Q: The target is tetratricopeptide repeat protein 39A from Autobranchia, possibly a single domain of it: MKKKPPTQEYCRLLTLELIFLWHAFPTCTLEELRPYLDVCDMQTDPKVFHLKCLLEGSIFKELGETQMAIQCLDESIARHHGLKEDYHVPAFAQFELASVYMRDPQME

The starting binder is a nanobody, numbered sequentially along the chain: QVQLQESGGGLVQAGGSLRLSCAVSGITVSNAGIYWYRQAPGKQRELVAIILRDGRSVYADSAKGRFTISRDNTKNTVYLQMDNLKPEDTAVYYCNASPNLQQYWGQGTQVTVSS

Computed backbone of the complex, before any changes:
């Protein structure tokens, strides 16, 4: 996949990724997490959906929306299949999934 | 100006059904994610269902299998079909949209489920 020039929407997604990598989501209030979810939702380019779904899933995890988090994180892994870059995305998605299952042992 | 208006709430017996509507104006409904929340007395507002711009629908555990979110682009409206209603579904239901990262809320519609 060729790299493309960043759009404003993609730059917002990359900024959100940095916030995620800094482990900031667990410290966010509900009010702070909602705009982050909106940044993910505004993405329309399927080439970034593996990253979008990772970030959405992590946000739903922190909102306590367990099933929505699992669905998004599974989608992130599935969307990365066949990509030759961003290998950190499915790795983080697996870590986030493990975190979700540990918070809700009934999902085990 | 973006505006959301909920309707379709009311009193229903347990096991019954209701269809909530969220009429959207000021934007095209498919250009924003639409969120259904509910808030029961004495409880925190909770997310019930989402329809994202790309058409994916995601449900809270309490709603999965019973509630269906859908979108009618010709009426610029989002629906929440609620089946097999239970007394614990009693709440004020709100729709919400965040076009361009600014949140808009409706006034809410009361759903009361009697046993």
């Amino acid at each position: 996949m060729k790299k493309k020039p960043p759009t404003q929407e993609y730059c917002r997604l990359l900024t959100l990724e940095l916030i995620f990598l800094w482990h900031a989501f667990p410290t966010c209030t509900l009010e702070e997490l909602r705009p982050y979810l909106d940044v993910c939702d505004m993405q329309t380019d399927p080439k970034v959906f593996h990253l979008k779904c990772l970030l959405e899933g992590s946000i739903f995890k922190e909102l306590g929306e367990t099933q929505m988090a699992i669905q998004c994180l599974d989608e992130s892994i599935a969307r990365h299949h066949g990509l030759k870059e961003d290998y950190h995305v499915p790795a983080f998605a697996q870590f986030e999934l493990a975190s979700v299952y540990m918070r809700d042992p009934q999902m085990e | 100006q973006v505006q959301l208006q909920e309707s379709g709430g009311g009193l229903v017996q347990a096991g019954g059904s209701l269809r909530l509507s969220c009429a959207v104006s000021g934007i095209t409904v498919s250009n924003a994610g639409i969120y259904w929340y509910r808030q029961a007395p004495g409880k925190q507002r909770e997310l019930v269902a989402i329809i994202l711009r790309d058409g994916r629908s995601v449900y809270a555990d309490s709603a999965k299998g019973r509630f269906t979110i859908s979108r009618d682009n010709t009426k610029n409206t989002v629906y929440l079909q609620m089946d097999n209603l239970k007394p614990e579904d009693t709440a004020v239901y709100y729709c919400n949209a965040s076009p361009n990262l600014q949140q808009y809320w409706g006034q809410g519609t009361q759903v009361t489920v009697s046993s």

A: All structures and binding changes here are computational predictions, not measurements.

Q: In the binder's CDR1, Gly33 makes a backbone hydrogen bond to target Asp41. Does G33A weaken binding?

A: No, predicted binding is stronger, and this candidate becomes the template for further replacements. Ala33 only grazes target Asp38 and Asp41. The gain may arise elsewhere: binder Tyr35 now rests against target Asp38, while binder Tyr37 and Lys64 hydrogen-bond to target Glu31 and the Gly64 backbone, respectively.

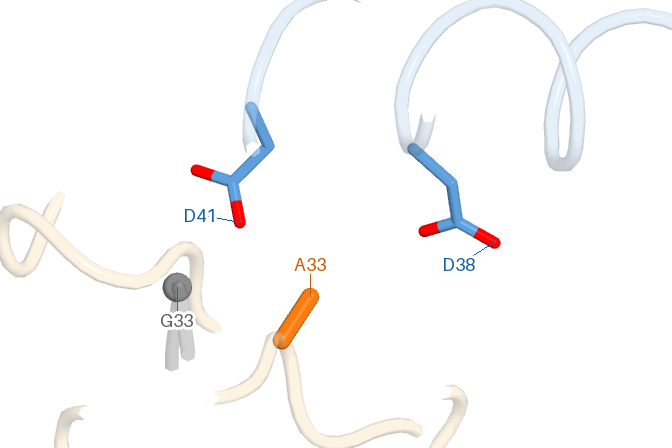
G33A beside target Asp38 and Asp41, with the old side chain gray, the new one orange and target residues blue. The close-ups each come from a single predicted structure, whose polar contacts are dashed; the text goes by what most predictions agree on, which may be fewer bonds.

Q: A33G, V58L and S98E come together. Ala33 grazes target Asp38 and Asp41, CDR2's Val58 meets target Phe60 and Glu65, and CDR3's Ser98 hydrogen-bonds to target Arg34. Tighter, looser or the same?

A: Far tighter in the model, making this the template. The pose shifts, and Leu58 lies against target Phe60, Met68, Gln71 and Cys72, with binder Leu47 and Ile50 joining that largely hydrophobic patch. Gly33 regains its backbone bond, and Glu98 forms a salt bridge with target Arg34, though close to the like-charged Asp38. Better packing is a plausible cause, but this candidate alone cannot apportion credit.

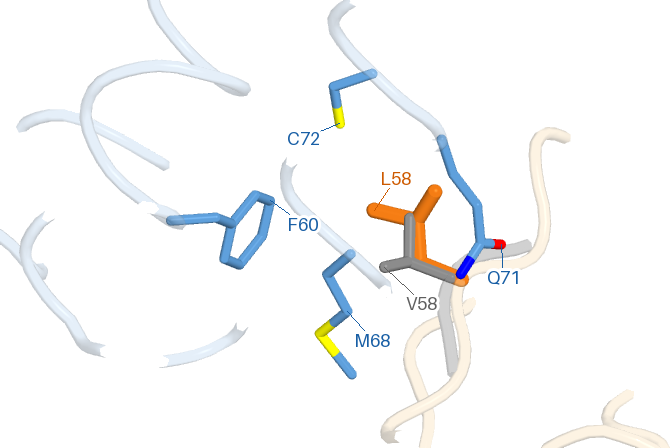
V58L with target Phe60, Met68, Gln71 and Cys72, the old binder overlaid on the new pose.

Q: Does L58V, shortening the leucine on that patch, raise, lower or preserve binding?

A: It lowers predicted binding sharply, so Leu58 stays. Val58 touches target Phe60 and Leu63 in a shifted pose, binder Leu47 leaves target Glu65 and Met68, and Gly33 loses its bond. Leucine's extra reach probably anchors the arrangement.

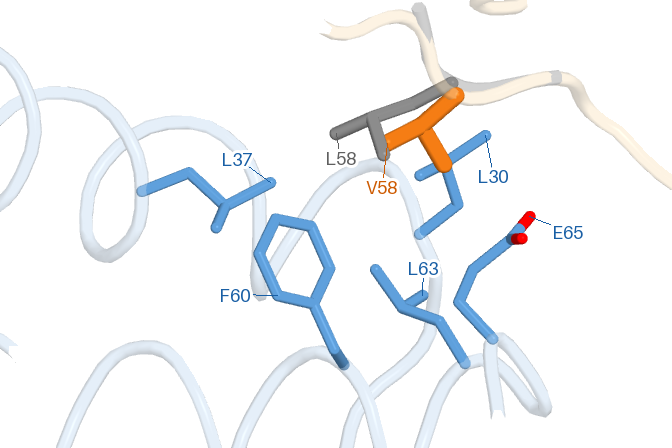
L58V near target Phe60, Leu63 and Glu65, the old binder overlaid on the new pose.

Q: CDR2's Leu52 rests against target Asp41. What is the impact of L52F?

A: Computed binding strength is about the same, and the template keeps leucine. Phe52 reaches target Glu56 and Phe60 as well as Asp41, so additional contacts need not bring an advantage.

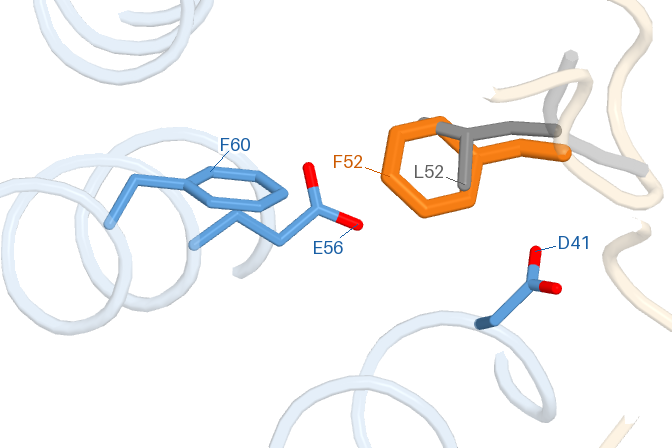
L52F with target Asp41, Glu56 and Phe60.

Q: CDR1's Tyr35 leans on target Arg34, and Leu58 occupies the hydrophobic patch. Do Y35F and L58Y make a weaker binder?

A: Yes, far weaker by prediction, with no reliable placement on the target. Tyrosine may be too bulky at 58, or the hydroxyl at 35 may matter; the two effects cannot be separated.

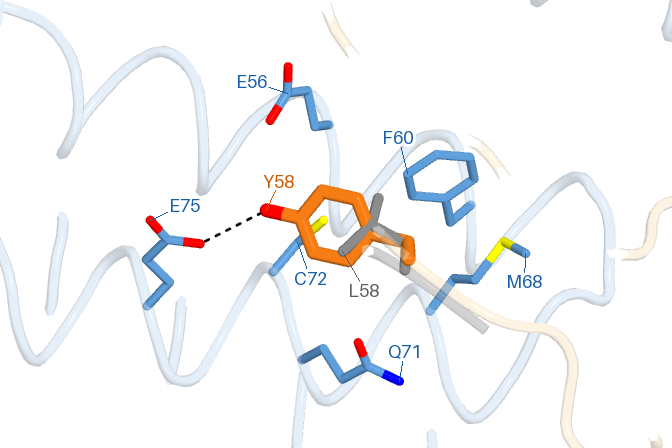
L58Y amid target Phe60, Met68, Gln71 and Cys72.

Q: What is the verdict on G33A in the present template, where Gly33 again bonds through its backbone to target Asp41?

A: Much looser, the model says, so glycine stays. Ala33 loses the bond and only brushes target Asp41. The replacement that helps the starting design hurts here, suggesting that room for its methyl group depends on the pose and the other binder residues.

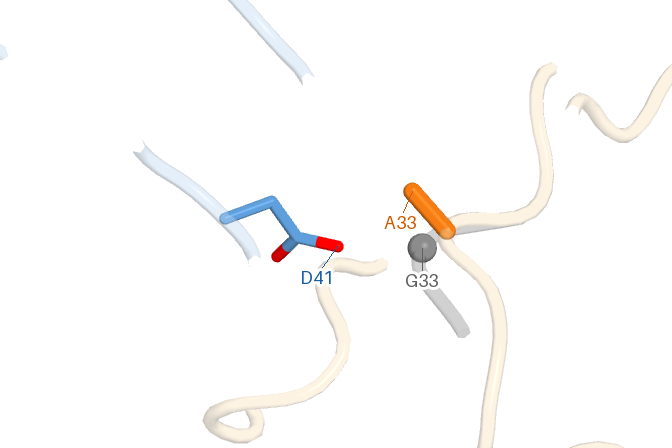
G33A beside target Asp41.

Q: In CDR2, Asp54 touches target Phe49 and salt-bridges Lys52, though near the acidic Asp41. Binder Tyr59 makes a backbone hydrogen bond to target Gln71. Do D54L and Y59W raise, lower or preserve binding?

A: They greatly lower expected binding, and the model finds no convincing pose. Leucine cannot keep the salt bridge, which may contribute, but the larger tryptophan could also be responsible.

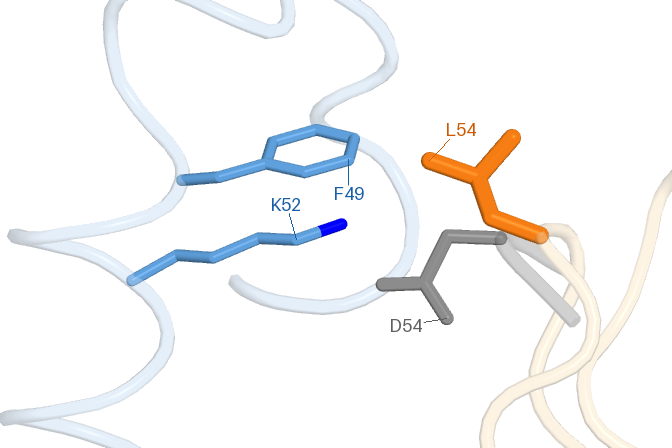
D54L with target Phe49 and Lys52, the candidate overlaid on the template's pose.

Q: CDR3's Leu101 sits against target Pro35 and Met42. How does L101F affect binding strength?

A: Predicted strength falls steeply. Phe101 keeps both partners and adds target Arg12, Asp38 and Val39, so the contacts do not explain the loss. Perhaps a rigid ring fits this partly charged surface poorly.

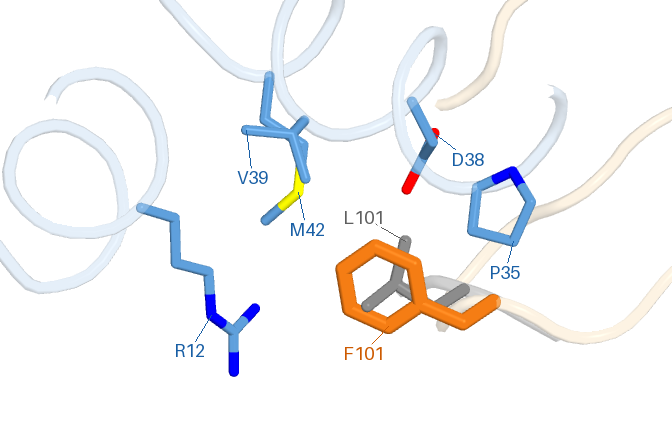
L101F with target Arg12, Pro35, Asp38, Val39 and Met42.

Q: Binder Gly33 and Leu52 contact target Asp41, while Tyr35 meets target Arg34. Is a candidate with G33S, Y35S and L52I weaker?

A: Yes, it is predicted to be much weaker, and its position on the target is uncertain. Crowding at 33, losing the ring at 35 or moving the branch at 52 could each disturb the fit.

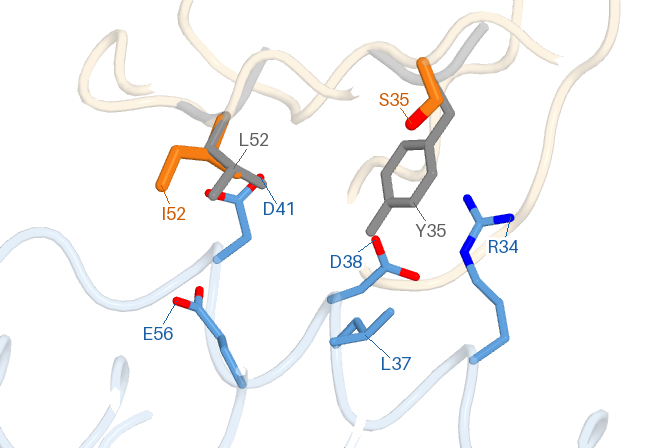
L52I and Y35S near target Arg34, Asp38 and Asp41, overlaid on the template's pose.

Q: Leu52 touches target Asp41, and CDR2's Arg56 salt-bridges target Glu56, touches Glu75 and lies near the like-charged Lys52. With L52N and R56K, is binding tighter, looser or the same?

A: Far looser, as computed. Asn52 still touches target Asp41, and Lys56 pairs with both target Glu56 and Glu75, so the contacts offer no clear cause. Leucine's nonpolar surface or arginine's broad charged group may be missed.

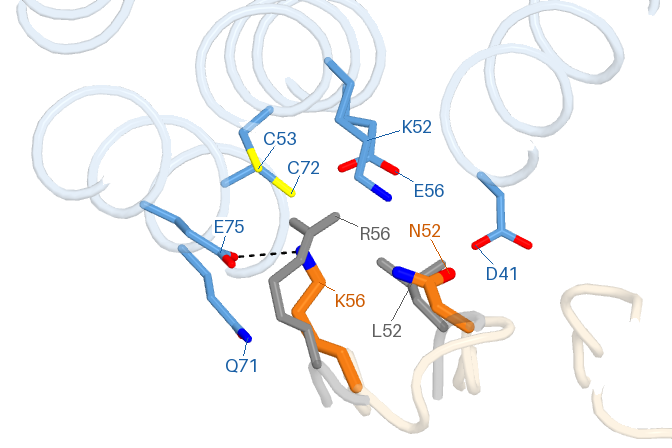
R56K and L52N near target Asp41, Lys52, Glu56 and Glu75.

Q: D54M replaces the partner of target Lys52 and Phe49, and L58E the leucine against target Phe60 and Met68. Does the pair raise, lower or preserve binding?

A: It lowers modelled binding severely, leaving no trustworthy pose. Removing a salt bridge and pushing a charge into a hydrophobic patch are both plausible costs.

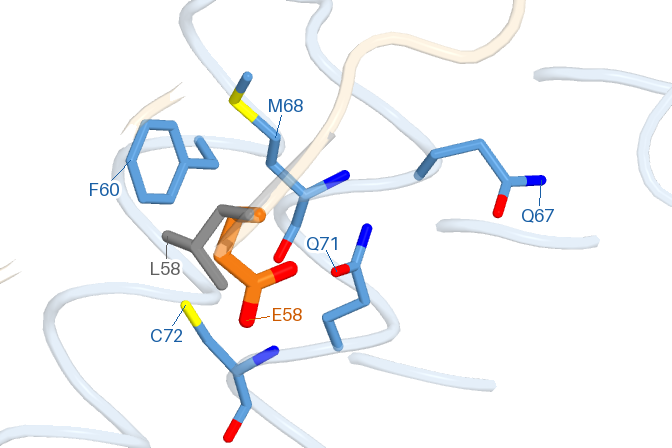
L58E near target Phe60, Met68 and Cys72, overlaid on the template's pose.

Q: Gly33 bonds to target Asp41, and Leu101 touches target Pro35 and Met42. What impact do G33Y and L101Y have?

A: Expected binding strength drops a long way. Tyr33 hydrogen-bonds to the backbone of target Leu37 and Asp38, but the bond to Asp41 is gone, and Tyr101 loses target Met42. The new bonds apparently do not compensate.

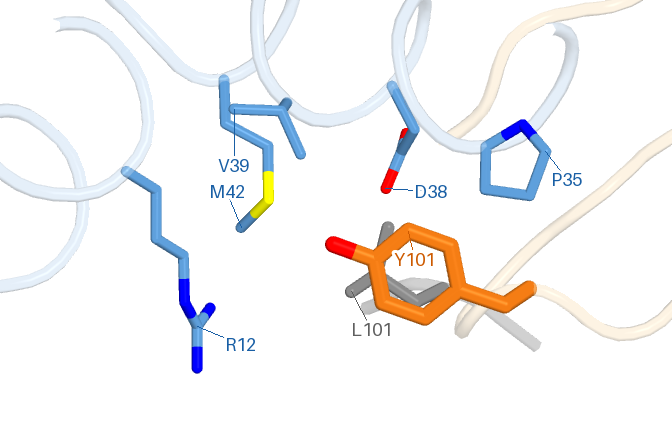
L101Y near target Pro35, Asp38 and Met42.

Q: Does G33N alone, at the glycine bonded to target Asp41, weaken the binder?

A: Yes, greatly, in the prediction. Asn33 makes its own hydrogen bond to target Asp41, but binder Arg53 loses its backbone bond to that residue, and binder Asp54 leaves target Phe49. The larger side chain seems to unsettle CDR2.

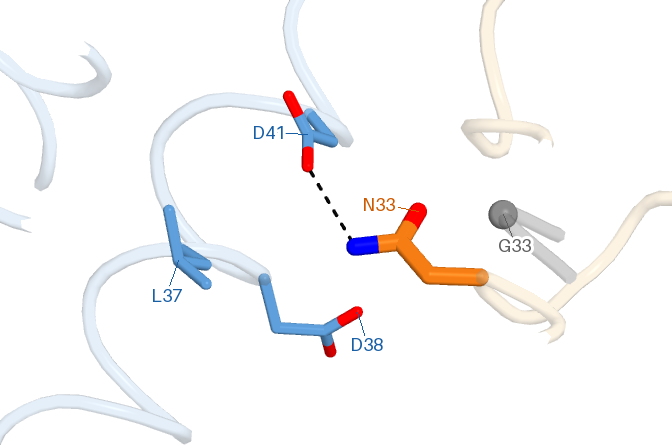
G33N with target Leu37, Asp38 and Asp41.

Q: Gly33 still bonds to target Asp41, and Glu98 salt-bridges target Arg34 while pressing near Asp38. What is the verdict on G33A with E98S?

A: Tighter by prediction, and this becomes the template. Ala33 now keeps the backbone bond, Ser98 hydrogen-bonds to target Asp38, and binder Gln103 engages target Arg34. Since G33A alone fares badly alongside Glu98, serine appears to accommodate the alanine, perhaps by removing bulk and repulsion near target Asp38.

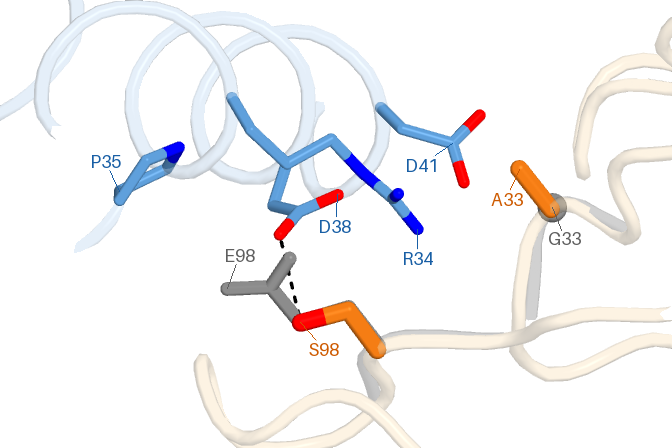
E98S and G33A with target Arg34, Pro35, Asp38 and Asp41.

Q: Binder Asp54 retains its contacts with target Phe49 and Lys52. Does D54W raise, lower or preserve binding?

A: It lowers computed binding, so aspartate stays. Trp54 spreads over target Phe49, Lys52, Glu75 and Arg79, but the salt bridge disappears, as does the one between binder Arg56 and target Glu56. Those charge pairs seem worth more than the added packing.

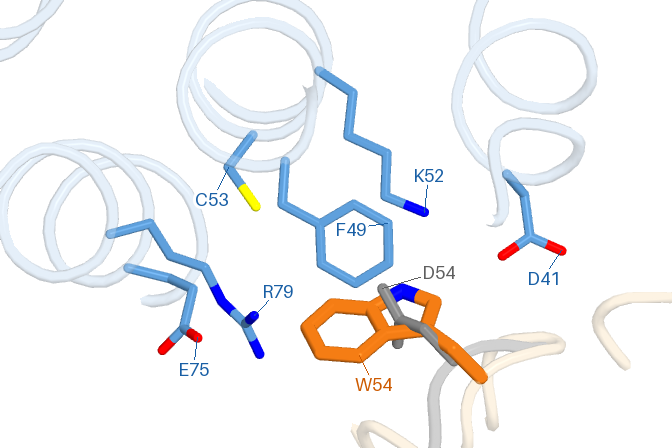
D54W near target Phe49, Lys52, Glu75 and Arg79.

Q: Tyr35 rests on target Arg34, and CDR3's Asn96 hydrogen-bonds to it. How do Y35F and N96V affect binding strength?

A: It decreases greatly in the model. Phe35 keeps the packing, but Val96 finds no lasting partner, and binder Gln103 also lets go of target Arg34. Losing these polar contacts is a likely cause, though neither replacement is isolated.

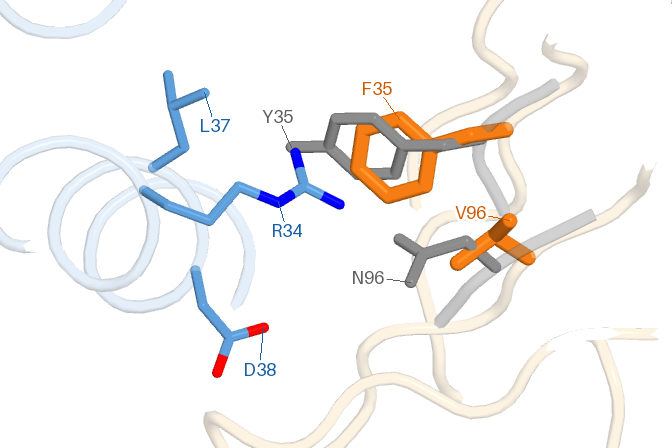
Y35F and N96V with target Arg34, Leu37 and Asp38.

Q: CDR2's Ile50 lies against target Phe60 and Met68, while Asn96 bonds to target Arg34. Do I50L and N96M give a weaker binder?

A: Yes, a far weaker one is predicted. Leu50 keeps both partners, but Met96 makes no stable contact, and binder Tyr35 and Gln103 both lose target Arg34. This again suggests that Asn96 organizes the site, although I50L may share the blame.

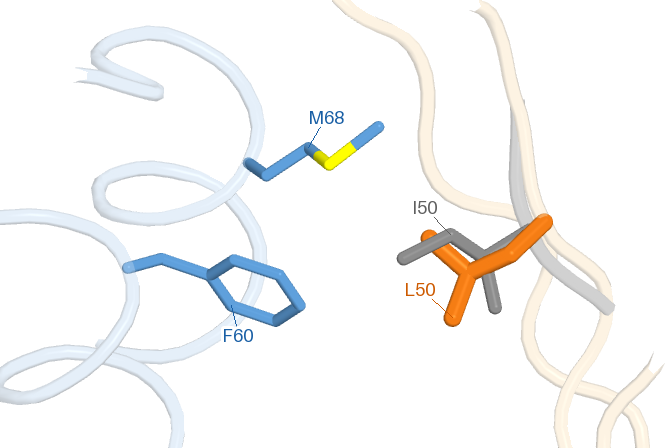
I50L with target Phe60 and Met68.

Q: Which design is best overall?

A: The candidate produced by G33A with E98S: QVQLQESGGGLVQAGGSLRLSCAVSGITVSNAAIYWYRQAPGKQRELVAIILRDGRSLYADSAKGRFTISRDNTKNTVYLQMDNLKPEDTAVYYCNASPNLQQYWGQGTQVTVSS

It differs from the start only by G33A and V58L, and is predicted to bind far better, with a confidently modelled interface.

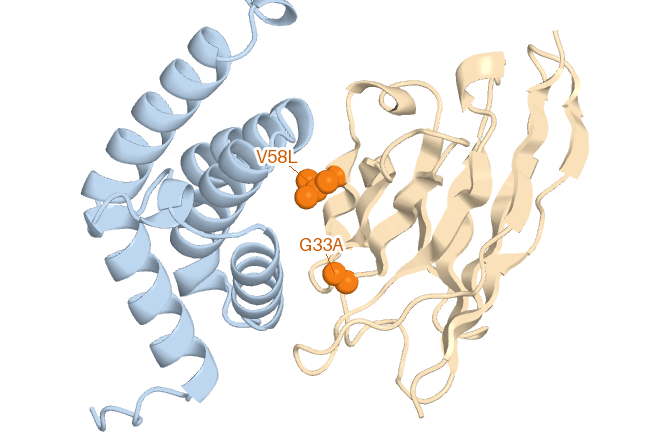
The final complex, target pale blue and binder pale orange, with the G33A and V58L side chains as orange spheres.

Q: What does this target want from a binder?

A: The predictions favor leucine at binder position 58, supported by Leu47 and Ile50, on the patch around target Phe60 and Met68. Around it they favor polar partners: binder Asp54 and Arg56 for target Lys52 and Glu56, binder Asn96 and Gln103 for target Arg34, and binder Ser98 for target Asp38. Binder Tyr35 adds packing against that arginine.

Binder positions 33 and 53 hold target Asp41 through backbone bonds, and 33 does best small: alanine with Ser98, or glycine with Glu98. Position 52 tolerates phenylalanine, while 101 prefers leucine to an aromatic ring. The predictions argue against shortening Leu58, enlarging 33 beyond alanine, or trading the polar groups at 54 and 96 for hydrophobic bulk.